# Antibody edits at a helical face of an RNA recognition motif

The site on this target, an RNA recognition motif (RRM), poses a problem of mixed chemistry. A helix exposes leucine, valine and methionine side chains beside acidic and polar groups, so a binder must cover a greasy surface while leaving nearby charges paired or in water.

Target sequence: MVKIFVGGLRPDVSELDLVMYISLYAQVNTIKVVRDKVTKRCKGYAFLEMASQAEAEKAVSMLNGETFSGQVLNIKISEEPAPAPKPYVKASKPYENRRPRS

Starting antibody Fv: VH: QVQLVQSGAEVKKPGASVKVSCKASGYISRVLVINWVRQATGQGLEWMGWIFIRLNMEGYAQKFQGRVTMTRNTSISTAYMELSSLRSEDTAVYYCARAEFLGGTIALAYWGQGTTVTVSS VL: QSVLTQPPSVSAAPGQKVTISCSGSSSNIGRSGVSWYQQLPGTAPKLLIYDNNNRPSGIPDRFSGSKSGTSATLGITGLQTGDEADYYCGTNDPSTDTVAVFGGGTKLTVL

Here is the predicted structure of the unmutated complex.
Amino acid sequence: MVKIFVGGLRPDVSELDLVMYISLYAQVNTIKVVRDKVTKRCKGYAFLEMASQAEAEKAVSMLNGETFSGQVLNIKISEEPAPAPKPYVKASKPYENRRPRS
Amino acid sequence: QVQLVQSGAEVKKPGASVKVSCKASGYISRVLVINWVRQATGQGLEWMGWIFIRLNMEGYAQKFQGRVTMTRNTSISTAYMELSSLRSEDTAVYYCARAEFLGGTIALAYWGQGTTVTVSS
Amino acid sequence: QSVLTQPPSVSAAPGQKVTISCSGSSSNIGRSGVSWYQQLPGTAPKLLIYDNNNRPSGIPDRFSGSKSGTSATLGITGLQTGDEADYYCGTNDPSTDTVAVFGGGTKLTVL
């Protein structure tokens, strides 16, 4: 899976709306809208995991610079972190599938 | 032509659970989001939540949090809504509806025929 | 819960025009597109108008929608007895964490 950065988001962006919009053009696997911990308002960007490099490139080529909810999207493929060479069981926090909030 | 076909009517006792199915057919885009909406006799529409058929994402209305569970079977394009701890106030017609991104916003473009759930002692 | 306000009923004679209002807030109608749904007696709702003023294929142009500020209006001209139904407005409302918020509905009677 390949991560993309999506900027240009309104403070009241909905995960559902964003995923539905991007999914018209490219296959999304997960979304993380970055929010203020107290107000719960979006800080203006999100990260999505795309199904493949090809889907990530399609999202950028089709949607970067397009308007979503009255604002211009800034979409780019995120730099990969340095690979961890270990096999490599990390401690997993218990994670429920997150239900999006607008 | 998109079609949503729901399971048949249910009669339940208070405290039981009900599980309603909604099968989508016809044109299926990569985005298939089913919303559940109920309507008691003579009352308005009440949104219950939504579920993606092809992604592991769902959201519930706060009123139903803790009593509703939405699940899916992707291979048959079917969504399920289960409501537990039923009360007489849960007597309603339960609709599934497909959300579409239209004109830059979400609308409930296609609706199932409805499933009548009656809760009586 | 509904944060969108509609009149409970409206009526008009065949051939006349009627409008149905939907009042919301800056957090819903003020920022999100409005949809309208028609529910004929004994049937499921049907999408009538989306994104304030667009008609899906098959909806006649005597149905129209508009939005101003935090209010929306459904207009129906050339009323027919077959238009007798319940009408609901709907939109997003992030303030209630709700994807589809409906008005309370308006019963249209064609006299």

All structures and binding effects described here are inferred by computation, not observed in experiments. Residues are numbered sequentially along each chain rather than by an antibody scheme.

At the start, heavy-chain Val31, Val33, Trp50, Phe52 and Ile106 cover the patch around target Leu16, Val19 and Met20. The light chain supplies polar contacts to target Asp12 and Asp17.

## Light-chain Arg31 to Tyr and Asn92 to Tyr

The mutant combining light-chain Arg31 to Tyr and Asn92 to Tyr ranks lower than the start and is set aside. Tyr31 gives up a salt bridge with target Asp12 and hydrogen-bonds to target Arg10. As the pose shifts, the hydrogen bond from position 92 moves from target Asp17 to Ser14. Neither edit can be blamed alone.

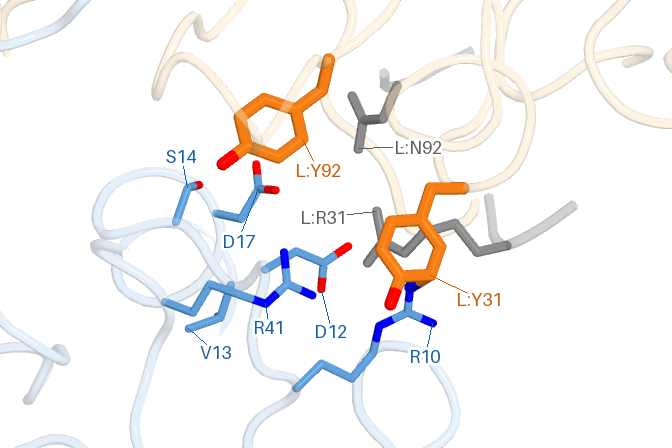
Light-chain Arg31 to Tyr and Asn92 to Tyr, with old side chains gray, new ones orange, and target residues including Arg10, Asp12, Ser14 and Asp17 blue. Only one of the repeated predictions is pictured each time, with dashes for its possible hydrogen bonds; only those that persist from model to model count as bonds in the text.

## Heavy-chain Met57 to Leu and Glu58 to Lys, light-chain Asn92 to Tyr

Heavy-chain Met57 to Leu and Glu58 to Lys, with light-chain Asn92 to Tyr, leave predicted affinity about level, so the start is retained. In a shifted pose, Leu57 keeps methionine's contact with target Ile31 but loses Val19 and Pro100. Lys58 forfeits a salt bridge with target Arg99, and Tyr92 again hydrogen-bonds to target Ser14.

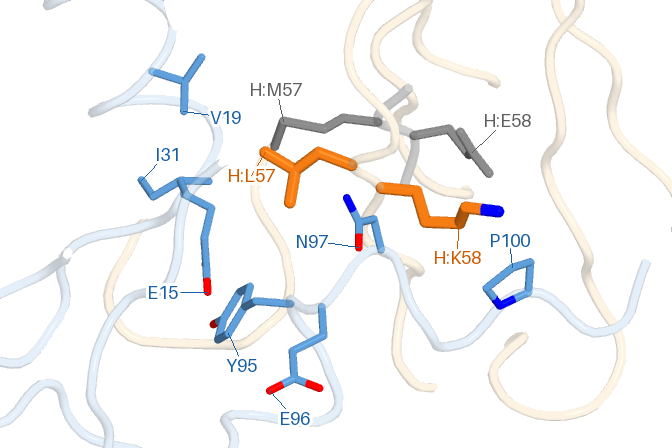
Heavy-chain Met57 to Leu and Glu58 to Lys, with target Val19, Ile31 and Pro100.

## Heavy-chain Glu58 to Lys

Heavy-chain Glu58 to Lys alone ranks far higher and becomes the best design so far. The salt bridge with target Arg99 gives way to a hydrogen bond between the backbones of Lys58 and target Lys90. The antibody repositions, bringing heavy-chain Arg54 and Leu55 against the target stretch from Gln27 to Asn29.

Because the new bond does not use the lysine side chain, the benefit may come from this repositioning. The comparison also suggests that Leu57, Tyr92 or both cancel the gain in the preceding mutant.

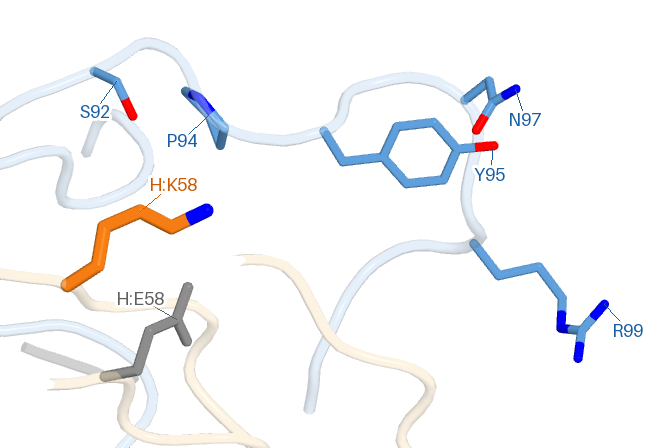
Heavy-chain Glu58 to Lys, with target Ser92, Tyr95 and Arg99.

## Heavy-chain Leu55 to Ile and Phe101 to Arg

With heavy-chain Leu55 to Ile and Phe101 to Arg, predicted affinity rises, and both edits are carried forward. Ile55 touches target Val28 as well as Asn29. Arg101 preserves phenylalanine's contacts with target Asp17 and Tyr21, reaches Phe68 and forms a salt bridge with Asp17. A long side chain with a positive tip plausibly suits an acid bordered by aromatic rings, although neither edit is tested alone.

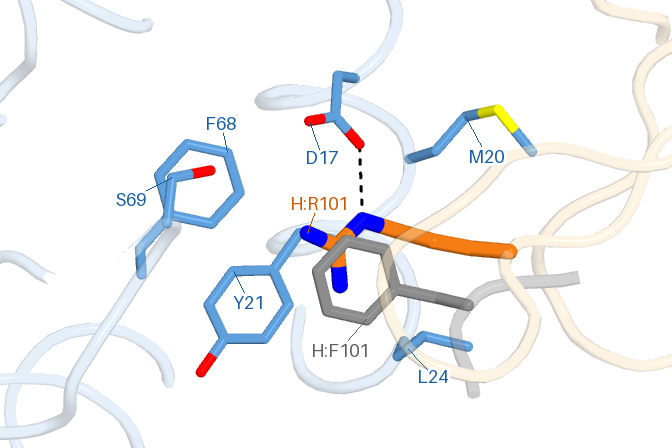
Heavy-chain Phe101 to Arg, with target Asp17, Tyr21 and Phe68.

## Heavy-chain Val31 to Phe and Met57 to Ile, light-chain Asn28 to Asp

Heavy-chain Val31 to Phe and Met57 to Ile, with light-chain Asn28 to Asp, give a mutant that is far inferior by the score and is dropped. Val31 lies against target Met20, Ser23 and Leu24, whereas Phe31 retains only Ser23. Ile57 exchanges target Tyr88 for Asn29 and Thr30, and light-chain position 28 has no lasting contact in either form. The pose moves, and heavy-chain Arg30 loses target Ser23 and Tyr25. The bulky ring or the branched isoleucine may fit poorly.

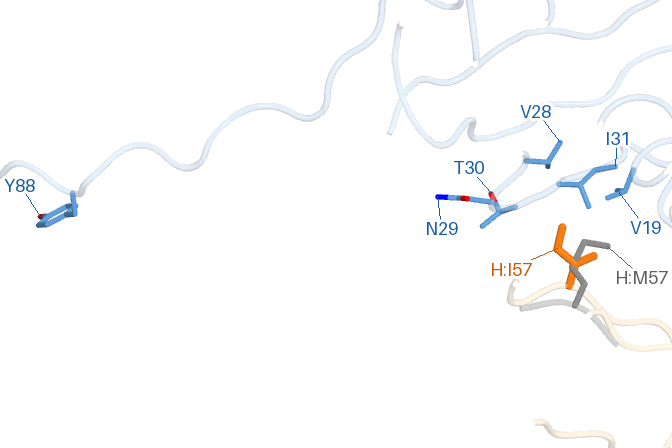
Heavy-chain Met57 to Ile, with target Val19, Asn29, Thr30, Ile31 and Tyr88.

## Heavy-chain Arg30 to Met and Met57 to Thr

Together, heavy-chain Arg30 to Met and Met57 to Thr are predicted to be very harmful and are not kept. Met30 loses arginine's salt bridge with target Glu55 and its hydrogen bond to the Tyr25 backbone. Where Met57 spans target Val19, Ile31 and Tyr88, Thr57 only grazes Ile31, and the pose changes. Threonine may be too short for this surface, but the two effects cannot be separated.

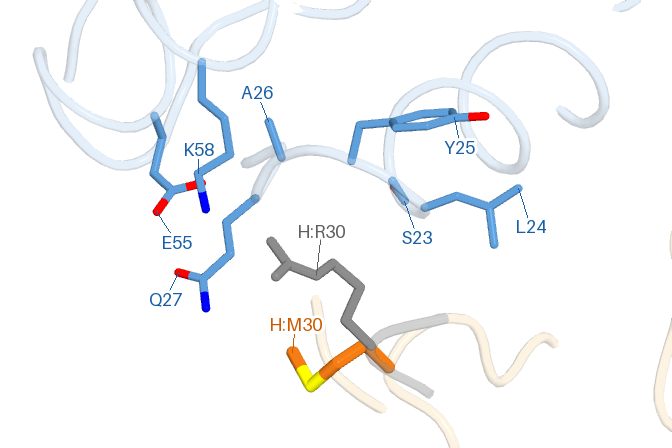
Heavy-chain Arg30 to Met, with target Ser23, Tyr25, Gln27 and Glu55.

## Heavy-chain Lys58 to Glu, light-chain Asn28 to His and Asn92 to Phe

The mutant with heavy-chain Lys58 to Glu and light-chain Asn28 to His and Asn92 to Phe is superior by the score and becomes the best design so far. Phe92 rests on target Ser14 and Asp17, where Asn92 has no persistent partner in the preceding best design. His28 makes no stable contact. Glu58 loses backbone hydrogen bonds to target Tyr88 and Lys90 and only brushes Arg99.

Packing by the new phenyl ring is a plausible but unisolated cause. Lysine at heavy-chain position 58 appears dispensable in this combination.

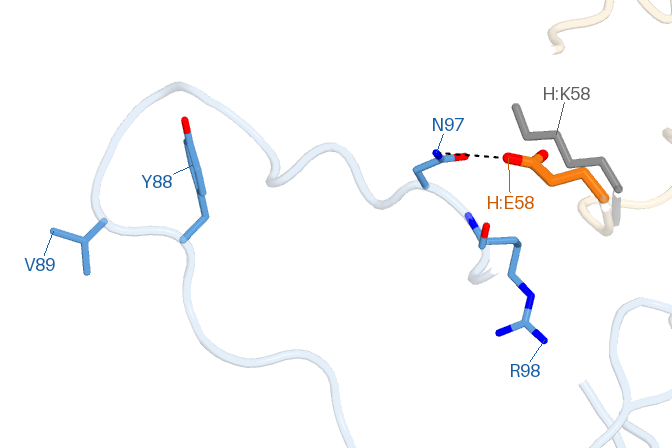
Heavy-chain Lys58 to Glu, with target Tyr88, Val89, Asn97 and Arg98.

## Heavy-chain Ile55 to Thr

Heavy-chain Ile55 to Thr ranks about the same and is not adopted. Threonine keeps the contacts with target Val28 and Asn29 and adds a hydrogen bond to the Val28 backbone. That bond may only repay the cost of removing the hydroxyl from water.

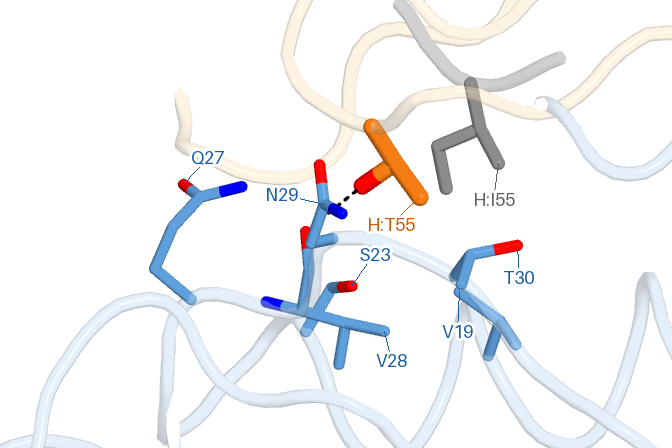
Heavy-chain Ile55 to Thr, with target Val28 and Asn29.

## Heavy-chain Arg30 to Gln

Heavy-chain Arg30 to Gln is predicted to be harmless but no help, so arginine stays. Glutamine loses the salt bridge with target Glu55 and merely skims Ser23 and Gln27. It also removes a positive charge near target Lys58, so lost attraction and relieved repulsion may balance.

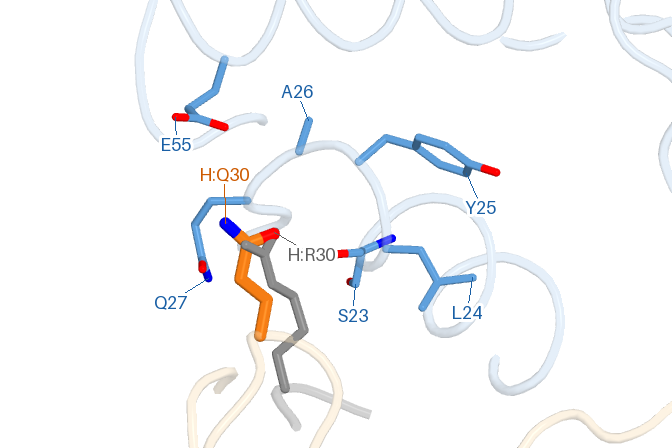
Heavy-chain Arg30 to Gln, with target Ser23, Gln27 and Glu55.

## Heavy-chain Ala99 to Phe

With heavy-chain Ala99 to Phe, predicted affinity falls, and alanine is retained. Alanine scarcely reaches target Met20, while phenylalanine presses on both Leu16 and Met20. However, the pose shifts, heavy-chain Ile106 loses target Leu16, and heavy-chain Ile55 loses target Val28 and Asn29. The added bulk seems to displace existing packing.

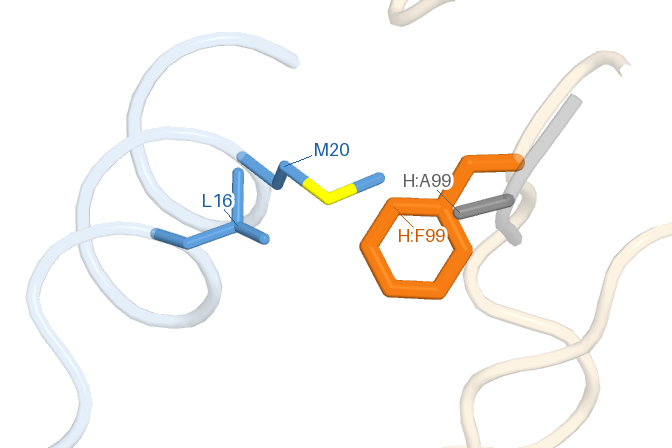
Heavy-chain Ala99 to Phe, with target Leu16 and Met20.

## Heavy-chain Arg30 to Asn, Asn56 to Ala and Ala99 to Met

The combination of heavy-chain Arg30 to Asn, Asn56 to Ala and Ala99 to Met ranks lower and is discarded. Asn30 lacks the salt bridge with target Glu55, while Ala56 gains contact with target Pro87 and a backbone hydrogen bond with Tyr88. Like phenylalanine, Met99 reaches target Leu16 and Met20, and heavy-chain Ile106 again loses Leu16. The repetition suggests crowding, though the other edits may contribute.

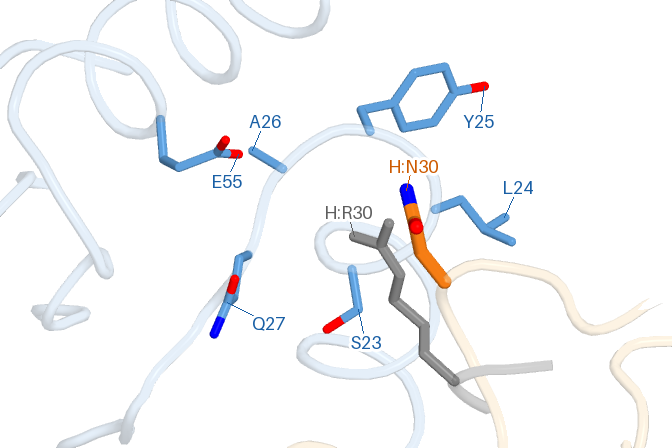
Heavy-chain Arg30 to Asn, with target Ser23, Leu24 and Glu55.

## Light-chain Arg31 to His

Light-chain Arg31 to His is roughly equal by the score and is not carried forward. A hydrogen bond replaces the salt bridge with target Asp12, suggesting that this acid accepts either kind of polar contact.

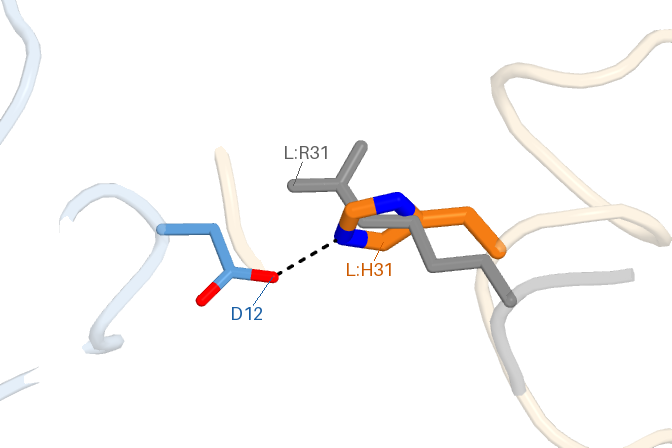
Light-chain Arg31 to His, with target Asp12.

## Heavy-chain Asn56 to Asp

After heavy-chain Asn56 to Asp, predicted affinity holds about steady, and the best design so far stands. Asparagine has only marginal contact with target Asn29 and aspartate has no regular partner, so there is probably little to lose.

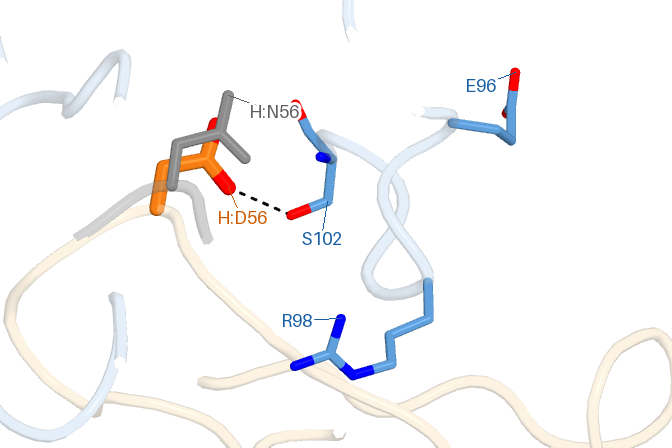
Heavy-chain Asn56 to Asp, with target Glu96, Arg98 and Ser102.

## Heavy-chain Gly59 to Ile

Heavy-chain Gly59 to Ile makes little difference to the ranking, and glycine remains. Neither residue consistently touches the target. Elsewhere, heavy-chain Val33 gains target Leu16 while heavy-chain Ile55 loses target Val28 and Asn29, changes that may offset each other.

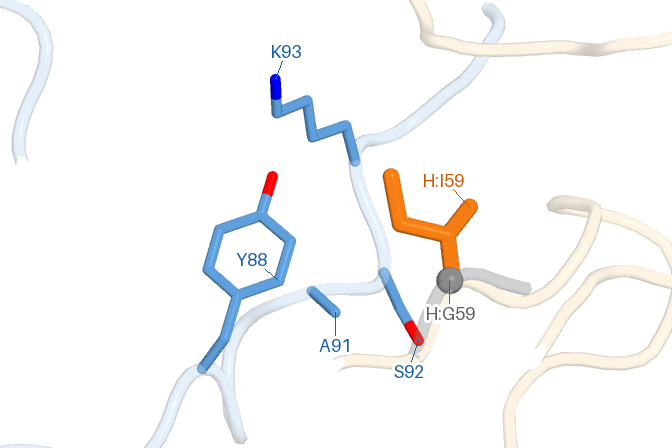
Heavy-chain Gly59 to Ile, with the old binder overlaid on the new pose and target Tyr88, Ala91, Ser92 and Lys93 drawn.

## Heavy-chain Val31 to Asn and Trp50 to Leu

Heavy-chain Val31 to Asn and Trp50 to Leu are jointly predicted to be harmless, but bring no gain and are not retained. Asn31 gives up target Ser23 and Leu24 but stays on Met20 and hydrogen-bonds to its backbone. Leu50 touches target Leu16 as tryptophan does. Although the pose moves, continued coverage of these two hydrophobic residues may explain the tolerance.

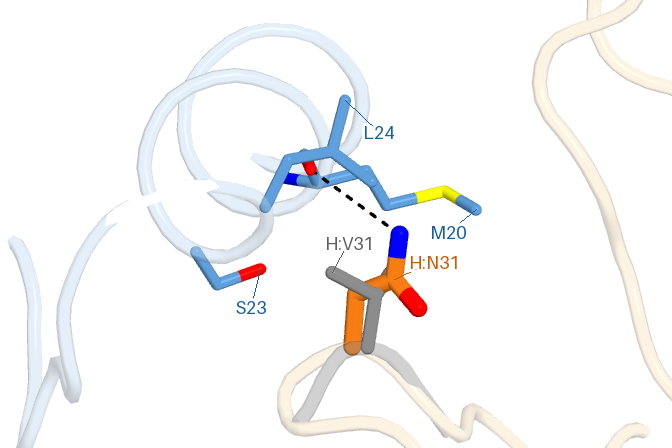
Heavy-chain Val31 to Asn, with the old binder overlaid on the new pose and target Met20, Ser23 and Leu24 drawn.

## The final design and the target's preferences

The best design overall is the mutant made by heavy-chain Lys58 to Glu with light-chain Asn28 to His and Asn92 to Phe. It differs from the start at heavy-chain Ile55 and Arg101 and light-chain His28 and Phe92. It ranks far higher than the start, and its interface is predicted with confidence.

Final sequence: VH: QVQLVQSGAEVKKPGASVKVSCKASGYISRVLVINWVRQATGQGLEWMGWIFIRINMEGYAQKFQGRVTMTRNTSISTAYMELSSLRSEDTAVYYCARAERLGGTIALAYWGQGTTVTVSS VL: QSVLTQPPSVSAAPGQKVTISCSGSSSHIGRSGVSWYQQLPGTAPKLLIYDNNNRPSGIPDRFSGSKSGTSATLGITGLQTGDEADYYCGTFDPSTDTVAVFGGGTKLTVL

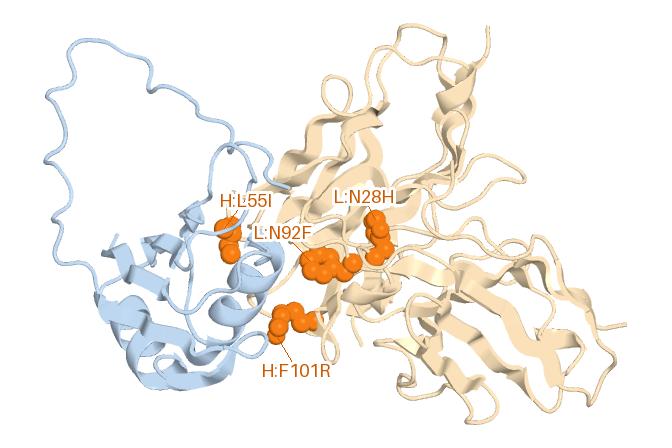
The final complex, with the target pale blue, the binder pale orange and side chains that differ from the start as orange spheres.

The predictions favor hydrophobic cover over target Leu16, Val19 and Met20, supplied by heavy-chain Val31, Val33, Trp50, Phe52 and Ile106. Beside this core, they favor a long, flexible methionine at heavy-chain position 57, spanning target Val19 and Ile31, and isoleucine or threonine at heavy-chain position 55.

Around target Asp17, the preferred design pairs a positive heavy-chain Arg101 with an aromatic light-chain Phe92, though each is tested only alongside other edits. Target Asp12 accepts arginine or histidine at light-chain position 31. Heavy-chain positions 30, 56 and 59 each tolerate a substitution, and the preference at 58 appears to depend on the accompanying edits.

The predictions argue against bulk at heavy-chain position 99, where added contacts come with the loss of existing ones. Less certainly, because the evidence comes from combined edits, they disfavor replacing heavy-chain Met57, placing phenylalanine at heavy-chain position 31, or using tyrosine at light-chain positions 31 and 92.